# Substitutions in a nanobody against an MTTase N-terminal domain

The surface this nanobody covers is made of two helical stretches and the loops beside them, with nonpolar and aromatic side chains lying among charged ones and exposed backbone. It belongs to the MTTase N-terminal domain of tRNA-2-methylthio-N(6)-dimethylallyladenosine synthase from Syntrophomonas wolfei subsp. wolfei. All structures and outcomes here are computed, and none has been tested by experiment.

Target sequence: LKYRILTYGCQMNVRDSETIAGLLEGSGFNQAEDLSEADLIVFNTCSVRHSAENKVYGKLGEIASLKKKRPELLIAFGGCMAQLPEVRQKLKKRGVDVVFGTHNIHELPYLIARAKE

Starting nanobody (VHH): QVQLQESGGGLVQPGGSLRLSCAASGFTIINYLSSWVRQAPGEGREWVSSISRGTDIKYYDDSVKGRFTIARDNVKNTLYLLMDSLKSDDTAVYYCTTTMIDSRRGQISLVWGQGTQVTVSS

Predicted starting complex, target first:
Amino acid sequence: LKYRILTYGCQMNVRDSETIAGLLEGSGFNQAEDLSEADLIVFNTCSVRHSAENKVYGKLGEIASLKKKRPELLIAFGGCMAQLPEVRQKLKKRGVDVVFGTHNIHELPYLIARAKE
Amino acid sequence: QVQLQESGGGLVQPGGSLRLSCAASGFTIINYLSSWVRQAPGEGREWVSSISRGTDIKYYDDSVKGRFTIARDNVKNTLYLLMDSLKSDDTAVYYCTTTMIDSRRGQISLVWGQGTQVTVSS
Repeated sequence: LKYRILTYGCQMNVRDSETIAGLLEGSGFNQAEDLSEADLIVFNTCSVRHSAENKVYGKLGEIASLKKKRPELLIAFGGCMAQLPEVRQKLKKRGVDVVFGTHNIHELPYLIARAKE
Repeated sequence: QVQLQESGGGLVQPGGSLRLSCAASGFTIINYLSSWVRQAPGEGREWVSSISRGTDIKYYDDSVKGRFTIARDNVKNTLYLLMDSLKSDDTAVYYCTTTMIDSRRGQISLVWGQGTQVTVSS
């Protein structure tokens, strides 16, 4: 199984994306060369501006439409943006399978496996 | 057939210690990510700790960090959770679980044990 991480925001989010990659590889995932090969797509966000939010939602809509052709595709969404209650409801409606926060990144492999159950 | 069997639970006083064991059969535990998950009465399942496949990288929930240690014995094919400084809030059924990722078949699944009860009470 292969993954891709889409990182939005500041330099601190790059460190979180490296942590997420290590966690996923430690559970048995390998990095995909592009999005079309990924079985899991992870959004890692740090939203401080409206333009960053629109870009994230636009990309999420594009990727969620791929689930019609690839129903086993998993979408995980996390980071600062995912902590807002209104955002979490929007994410579930847009086809996100796993929502995680900045404080529970380490649970991510478990959350992904539970979503496939 | 793949199986996980927990043992080592019991009744302890606050501040006490326990070692939980999880014996794996039908697969080699070092090849997979394994976790401890607990469930208190009336609550959902809570992730406690994980250990990476191959390289013993260990992760802990903040509520147990510094008090609990996850470990693996590859000779005995067994996962452990060493619990120190136990609190009443640690009372739960503790499950071990292993994440099975089969890249050839594109499958992700969890193997669960049946659980072992830990009760922290004075």

Residues are numbered sequentially along each chain, without an antibody numbering scheme. In the starting model, the nanobody's CDR1 and CDR2 loops gather around target Gly26 and Ser27, its framework covers target Tyr110, and CDR3 reaches across target Leu1, Phe29 and Ala113. Each round alters the working design, meaning the best so far, and is compared with it.

Round 1. Q107T, in CDR3, has a positive predicted effect and enters the working design. Glutamine and threonine both only graze target Leu1, so the local contacts do not explain the gain. Elsewhere, framework Asp61 is no longer close to target Glu107. Separating these negative charges may help, though the link to the substitution is unclear.

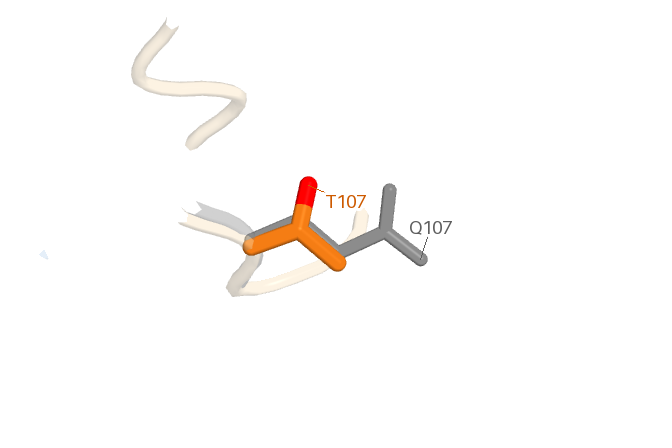
Q107T has no target residue near enough to draw; close-ups show the old side chain in gray, the new one in orange and target residues in blue. The close-ups each come from a single predicted structure, whose polar contacts are dashed; the discussion ignores those that don't recur across predictions.

Round 2. T107F makes the nanobody much less likely to bind, by the model. Threonine sits at the fringe of the interface near target Leu1, while the phenylalanine variant cannot be placed reliably on the target. A bulky ring may disturb the shape of CDR3, but there are no new contacts to check that against. The binder keeps Thr107.

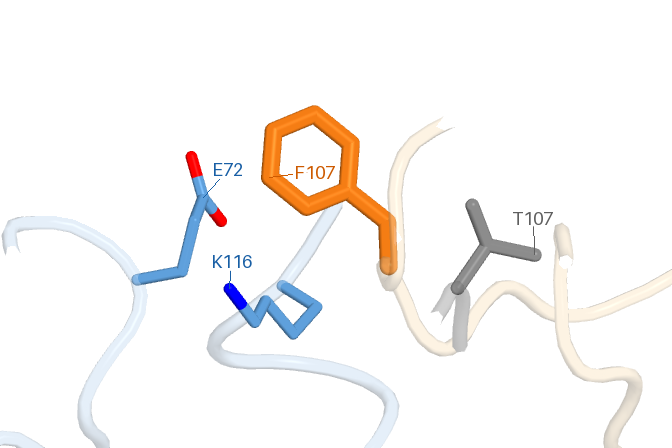
T107F is laid onto the earlier design's pose, with target Glu72 and Lys116.

Round 3. For L33T, in CDR1, the predicted effect is strongly negative, and leucine stays. Binder Leu33 rests against target Ser27 and Pro109, whereas the shorter threonine only brushes Gly26 and Ser27. Binder Arg53 also loses its backbone hydrogen bond with target Gly26, and binder Asp61 is again near target Glu107. Position 33 seems to need enough reach to bridge the two helical stretches.

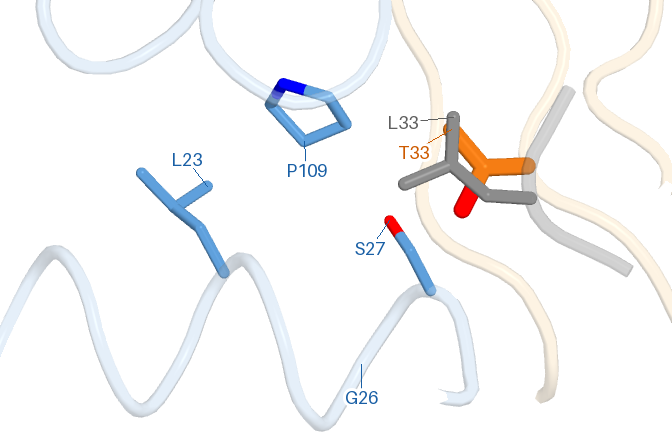
L33T is shown with target Leu23, Gly26, Ser27 and Pro109.

Round 4. L33Q/R53H changes CDR1 and CDR2 together, with a negative predicted effect. Glutamine preserves leucine's contacts with target Ser27 and Pro109. Histidine retains arginine's hydrogen bonds to the backbone of target Glu25 and Gly26, but trades contact with Gly28 for Ser27. A polar amide may suit the proline ring less well than leucine does, although either substitution could be responsible. Neither is kept.

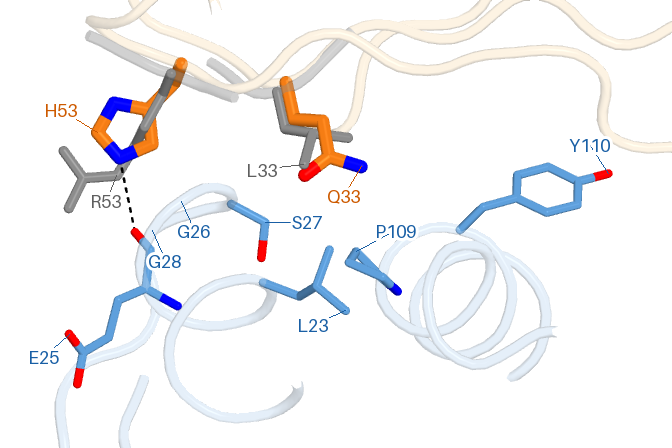
L33Q/R53H appears with target residues including Glu25, Gly26, Ser27, Gly28 and Pro109.

Round 5. With S103V, in CDR3, the model finds binding far less likely. Binder Ser103 hydrogen-bonds to the backbone of target Leu1, and the valine variant has no dependable docked position. Valine lacks a hydroxyl and branches close to its own backbone, so it may both remove the bond and fit the loop poorly. Serine remains.

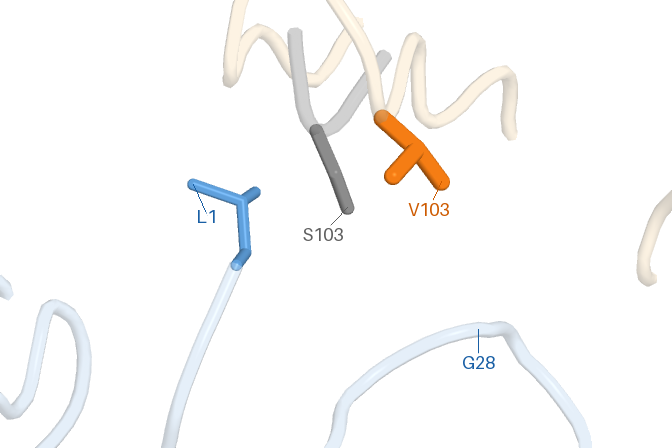
S103V is drawn beside target Leu1 and Gly28.

Round 6. The predicted effect of S52N/I101V is negative, so the pair is set aside. In CDR2, asparagine touches target Gly26 just as serine does. In CDR3, valine keeps isoleucine's contacts with target Leu1, Ser27, Gly28 and Phe29, though it may fill the space less completely. Farther away, binder Trp112 loses contact with target Arg114, and binder Asp61 approaches target Glu107. The cost cannot be assigned to either substitution alone.

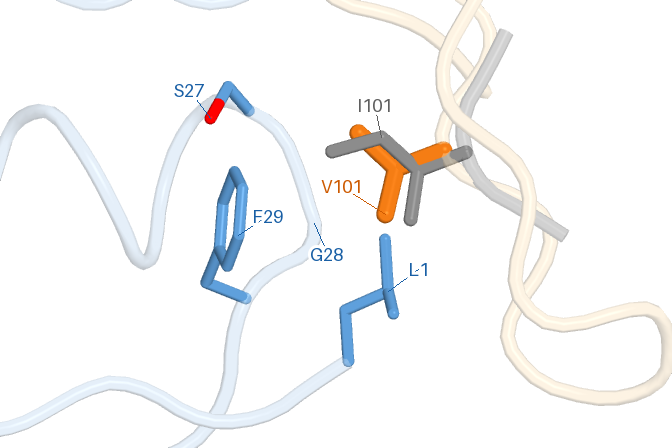
I101V is shown with target Leu1, Ser27, Gly28 and Phe29.

Round 7. G106K, in CDR3, makes the design more likely to bind, by the model. Glycine hardly reaches target Leu1, while lysine lies against it and forms a salt bridge with target Asp39. Both parts of lysine appear useful here: the hydrocarbon stem suits leucine, and the positive tip suits aspartate. Lys106 joins Thr107 in the working design.

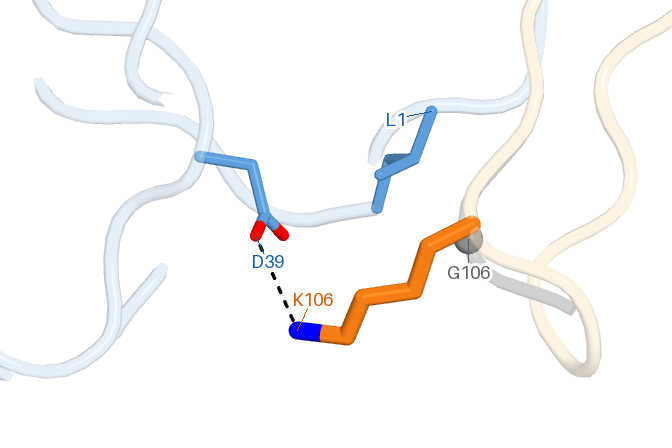
G106K appears with target Leu1 and Asp39.

Round 8. Y59F, in CDR2, has a negative predicted effect and is dropped. Either ring sits against target Leu23 and His106, and binder Lys106 even adds packing against target Asp39. Tyrosine differs only by its hydroxyl, which therefore seems to matter, but the contacts do not show why.

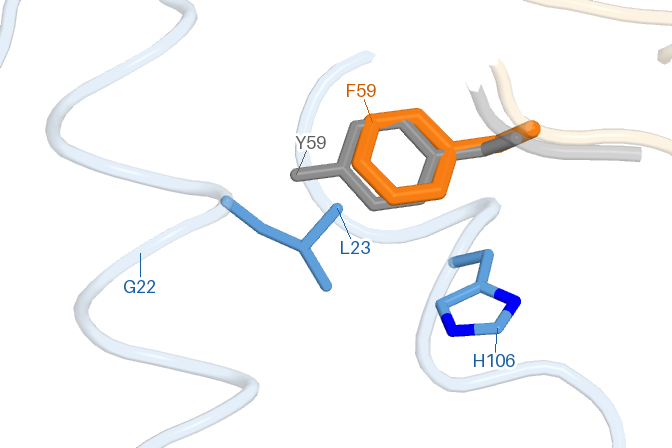
Y59F is drawn with target Gly22, Leu23 and His106.

Round 9. I101H/L110M, both in CDR3, leaves the nanobody much less likely to bind in the model. Binder Ile101 normally covers target Leu1 and Ser27 through Phe29, while binder Leu110 meets target Ala113, Arg114 and Glu117. The variant yields no trustworthy complex. A polar histidine ring may fit the first patch badly, or flexible methionine may sit less securely on the second. The working design keeps both original residues.

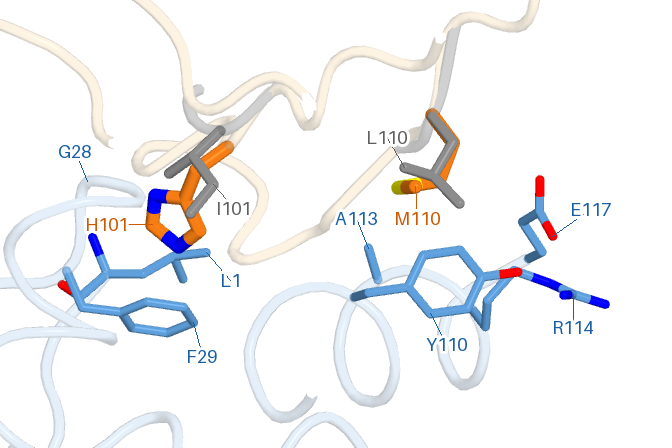
I101H/L110M is overlaid on the earlier design's pose, with target residues including Leu1, Phe29, Ala113, Arg114 and Glu117.

Round 10. For Y59D/I108D, the predicted effect is large and negative. Binder Tyr59 lies against target Leu23 and His106, and binder Ile108, in CDR3, against target Leu1, Phe29, Ala113 and Lys116. With aspartate at both positions, the model settles on no convincing arrangement. Burying short, charged side chains on these largely nonpolar patches is probably costly, though their separate shares are unknown. Both are discarded.

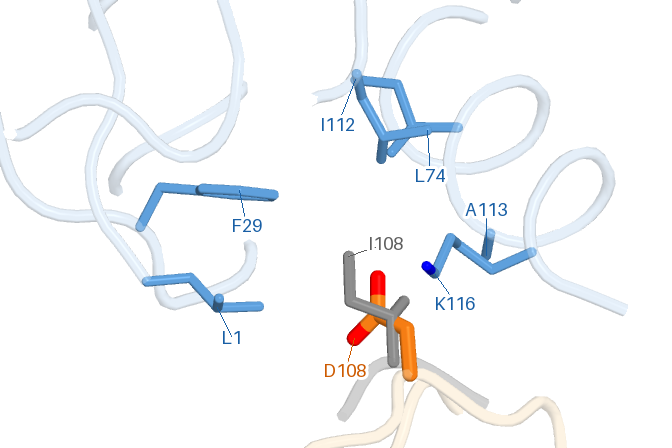
I108D is laid onto the earlier design's pose, with target Leu1, Phe29, Leu74, Ile112, Ala113 and Lys116.

Round 11. L110I swaps leucine for its isomer, and binding becomes far less likely, by the model. Isoleucine still meets target Ala113 and Glu117 but exchanges Arg114 for Tyr110. Binder Thr99 gains contact with target Ala113, while binder Asp61 again sits near target Glu107. Since size and hydrophobicity hardly change, the position of the branch probably alters how CDR3 seats on the helix. Leucine is retained.

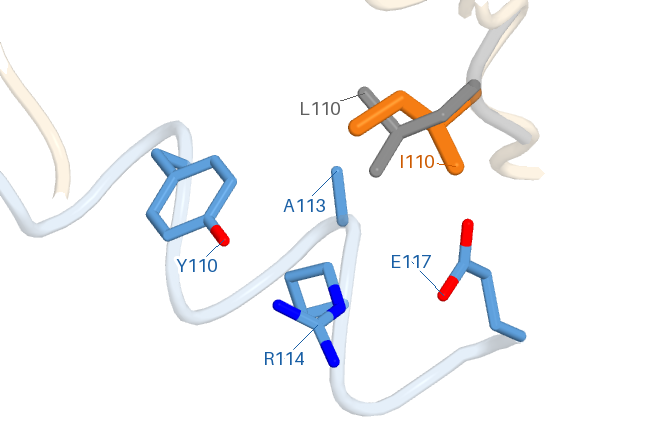
L110I is shown against target Tyr110, Ala113, Arg114 and Glu117.

Round 12. L33K/R53Y has a strongly negative predicted effect and is not carried forward. In the working design, Leu33 spans target Ser27 and Pro109, and binder Arg53 hydrogen-bonds to the backbone of target Glu25 and Gly26. The variant's placement is too uncertain to read contacts from. Lysine may bring a charge into a sheltered spot, or tyrosine may crowd the target backbone.

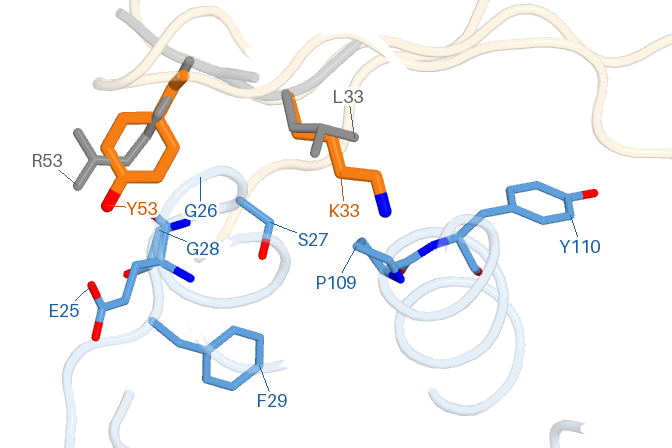
L33K/R53Y is superimposed on the earlier design's pose, with target Glu25 through Phe29, Pro109 and Tyr110.

Round 13. By the model, L110F is much less likely to bind, so leucine stays. Phenylalanine keeps the contacts with target Ala113, Arg114 and Glu117 and adds target Tyr110, while binder Lys106 gains packing against target Asp39. However, framework Trp112 loses its hydrogen bond to target Glu117. The larger ring may push its neighbors out of position, an example of how touching more of the target need not mean a better fit.

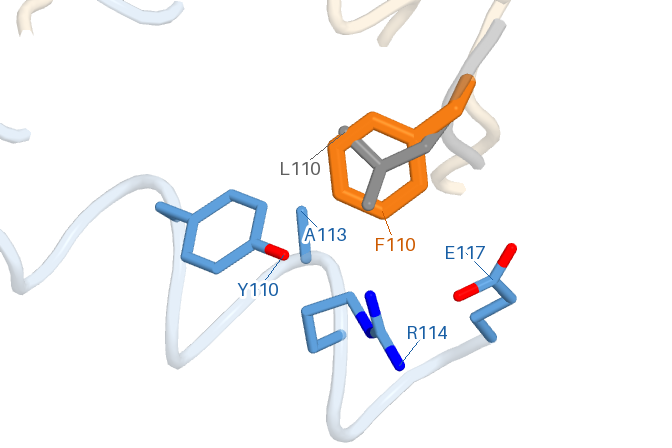
L110F appears with target Tyr110, Ala113, Arg114 and Glu117.

Round 14. S103F has a negative predicted effect, and the working design is unchanged. Serine's hydrogen bond to the backbone of target Leu1 gives way to phenylalanine packing against the same residue. That nonpolar contact may be partial compensation, which would explain why the loss is smaller than with valine. Both results suggest that the hydroxyl is useful here.

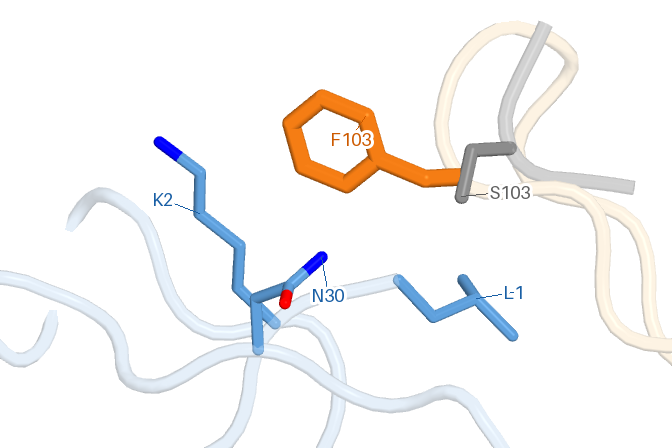
S103F is drawn with target Leu1, Lys2 and Asn30.

Round 15. With L33M/T99I, the predicted effect is positive, and both substitutions enter the working design. Methionine keeps leucine's contacts with target Ser27 and Pro109 and adds Gly26. In CDR3, threonine only skims target Ala113, whereas isoleucine settles against both Pro109 and Ala113. Together they appear to give the target's proline a fuller nonpolar cover, but neither is tested alone, so the credit belongs to the pair.

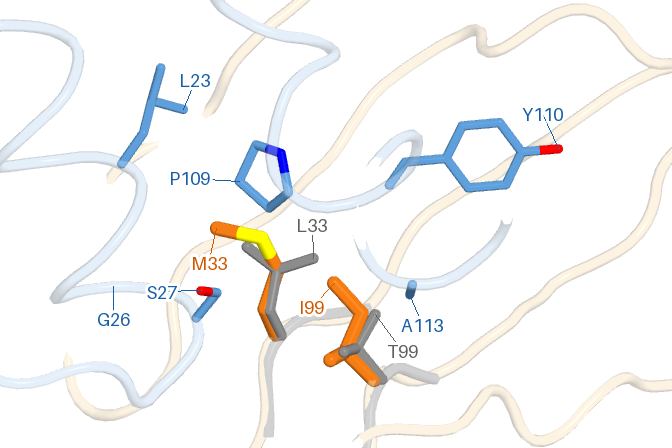
L33M/T99I is shown with target Leu23, Gly26, Ser27, Pro109, Tyr110 and Ala113.

Round 16. I108V leaves predicted binding about the same. Valine holds on to target Leu1, Ala113 and Lys116 but no longer reaches Phe29. A smaller branched, nonpolar side chain seems adequate, perhaps because binder Ile101 also covers that ring. With no clear gain, the working design keeps Ile108.

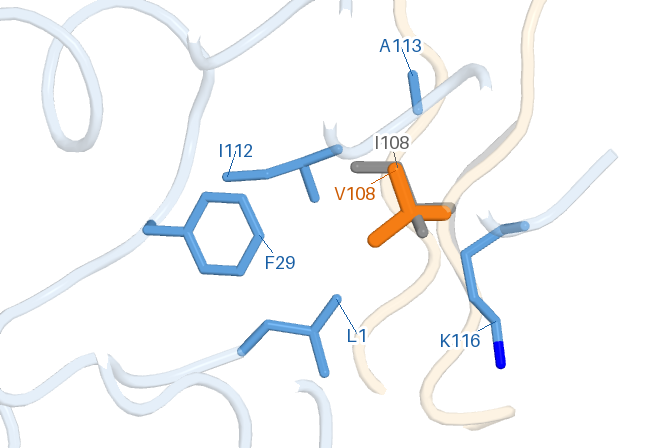
I108V appears with target Leu1, Phe29, Ile112, Ala113 and Lys116.

Round 17. R53D reverses a charge in CDR2, and the predicted effect is roughly neutral. Aspartate loses the hydrogen bond to the backbone of target Glu25 and the contact with Gly28. It still touches target Gly26 and keeps the backbone-to-backbone hydrogen bond there. That bond needs no particular side chain, which may explain the tolerance. Arginine is retained.

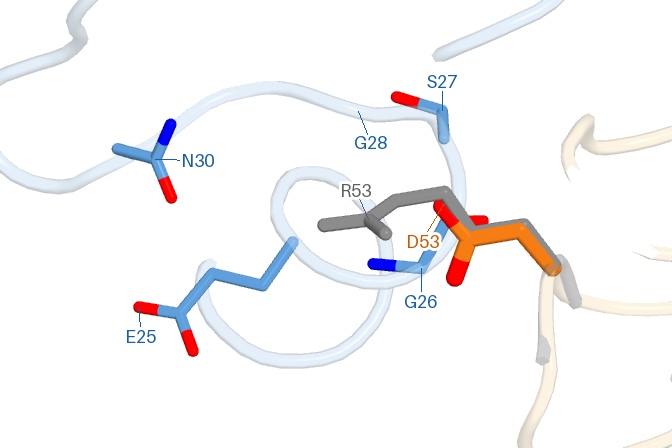
R53D is drawn with target Glu25, Gly26, Ser27, Gly28 and Asn30.

The best design of the series is the one from round 15, which carries L33M/T99I/G106K/Q107T. By the model, it is far more likely to bind than the starting nanobody, and its interface is predicted with confidence.

Final sequence: QVQLQESGGGLVQPGGSLRLSCAASGFTIINYMSSWVRQAPGEGREWVSSISRGTDIKYYDDSVKGRFTIARDNVKNTLYLLMDSLKSDDTAVYYCTTIMIDSRRKTISLVWGQGTQVTVSS

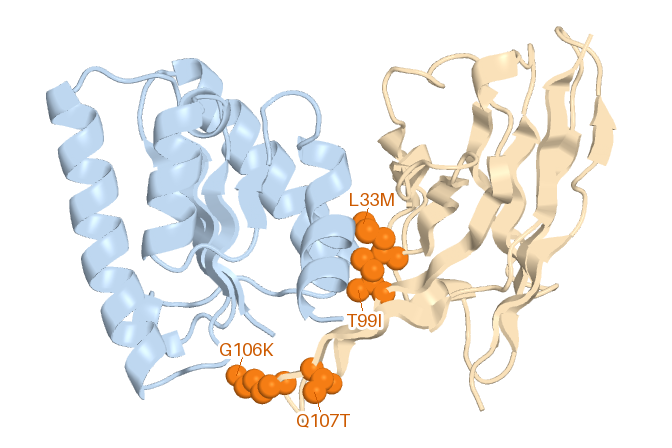
The whole final complex shows the target in pale blue and the binder in pale orange, with side chains that differ from the start as orange spheres.

So what does this target want from a binder? The predictions favor well-fitted nonpolar side chains over target Leu1, Phe29, Pro109 and Ala113. On the binder, that means Met33 paired with Ile99, isoleucine at 101, and isoleucine or valine at 108. Binder position 110 is particular about shape, with leucine ranking far above isoleucine and phenylalanine. Framework Val37, Trp47 and Trp112 cover target Tyr110 in the model, although no round varies them.

Around that center, the predictions favor specific polar groups on the binder: serine at 103 for the backbone of target Leu1, lysine at 106 for target Asp39, and tyrosine over phenylalanine at 59. Threonine ranks best of the residues tried at binder position 107. Position 53 accepts arginine or aspartate, both of which keep the backbone bond with target Gly26.

The predictions disfavor shortening binder position 33 to threonine, replacing serine at 103 with valine or phenylalanine, and putting a bulky ring at 107 or 110. They also argue against polar or charged replacements at binder positions 33, 101 and 108, and against aspartate at 59, though that evidence comes mostly from paired substitutions.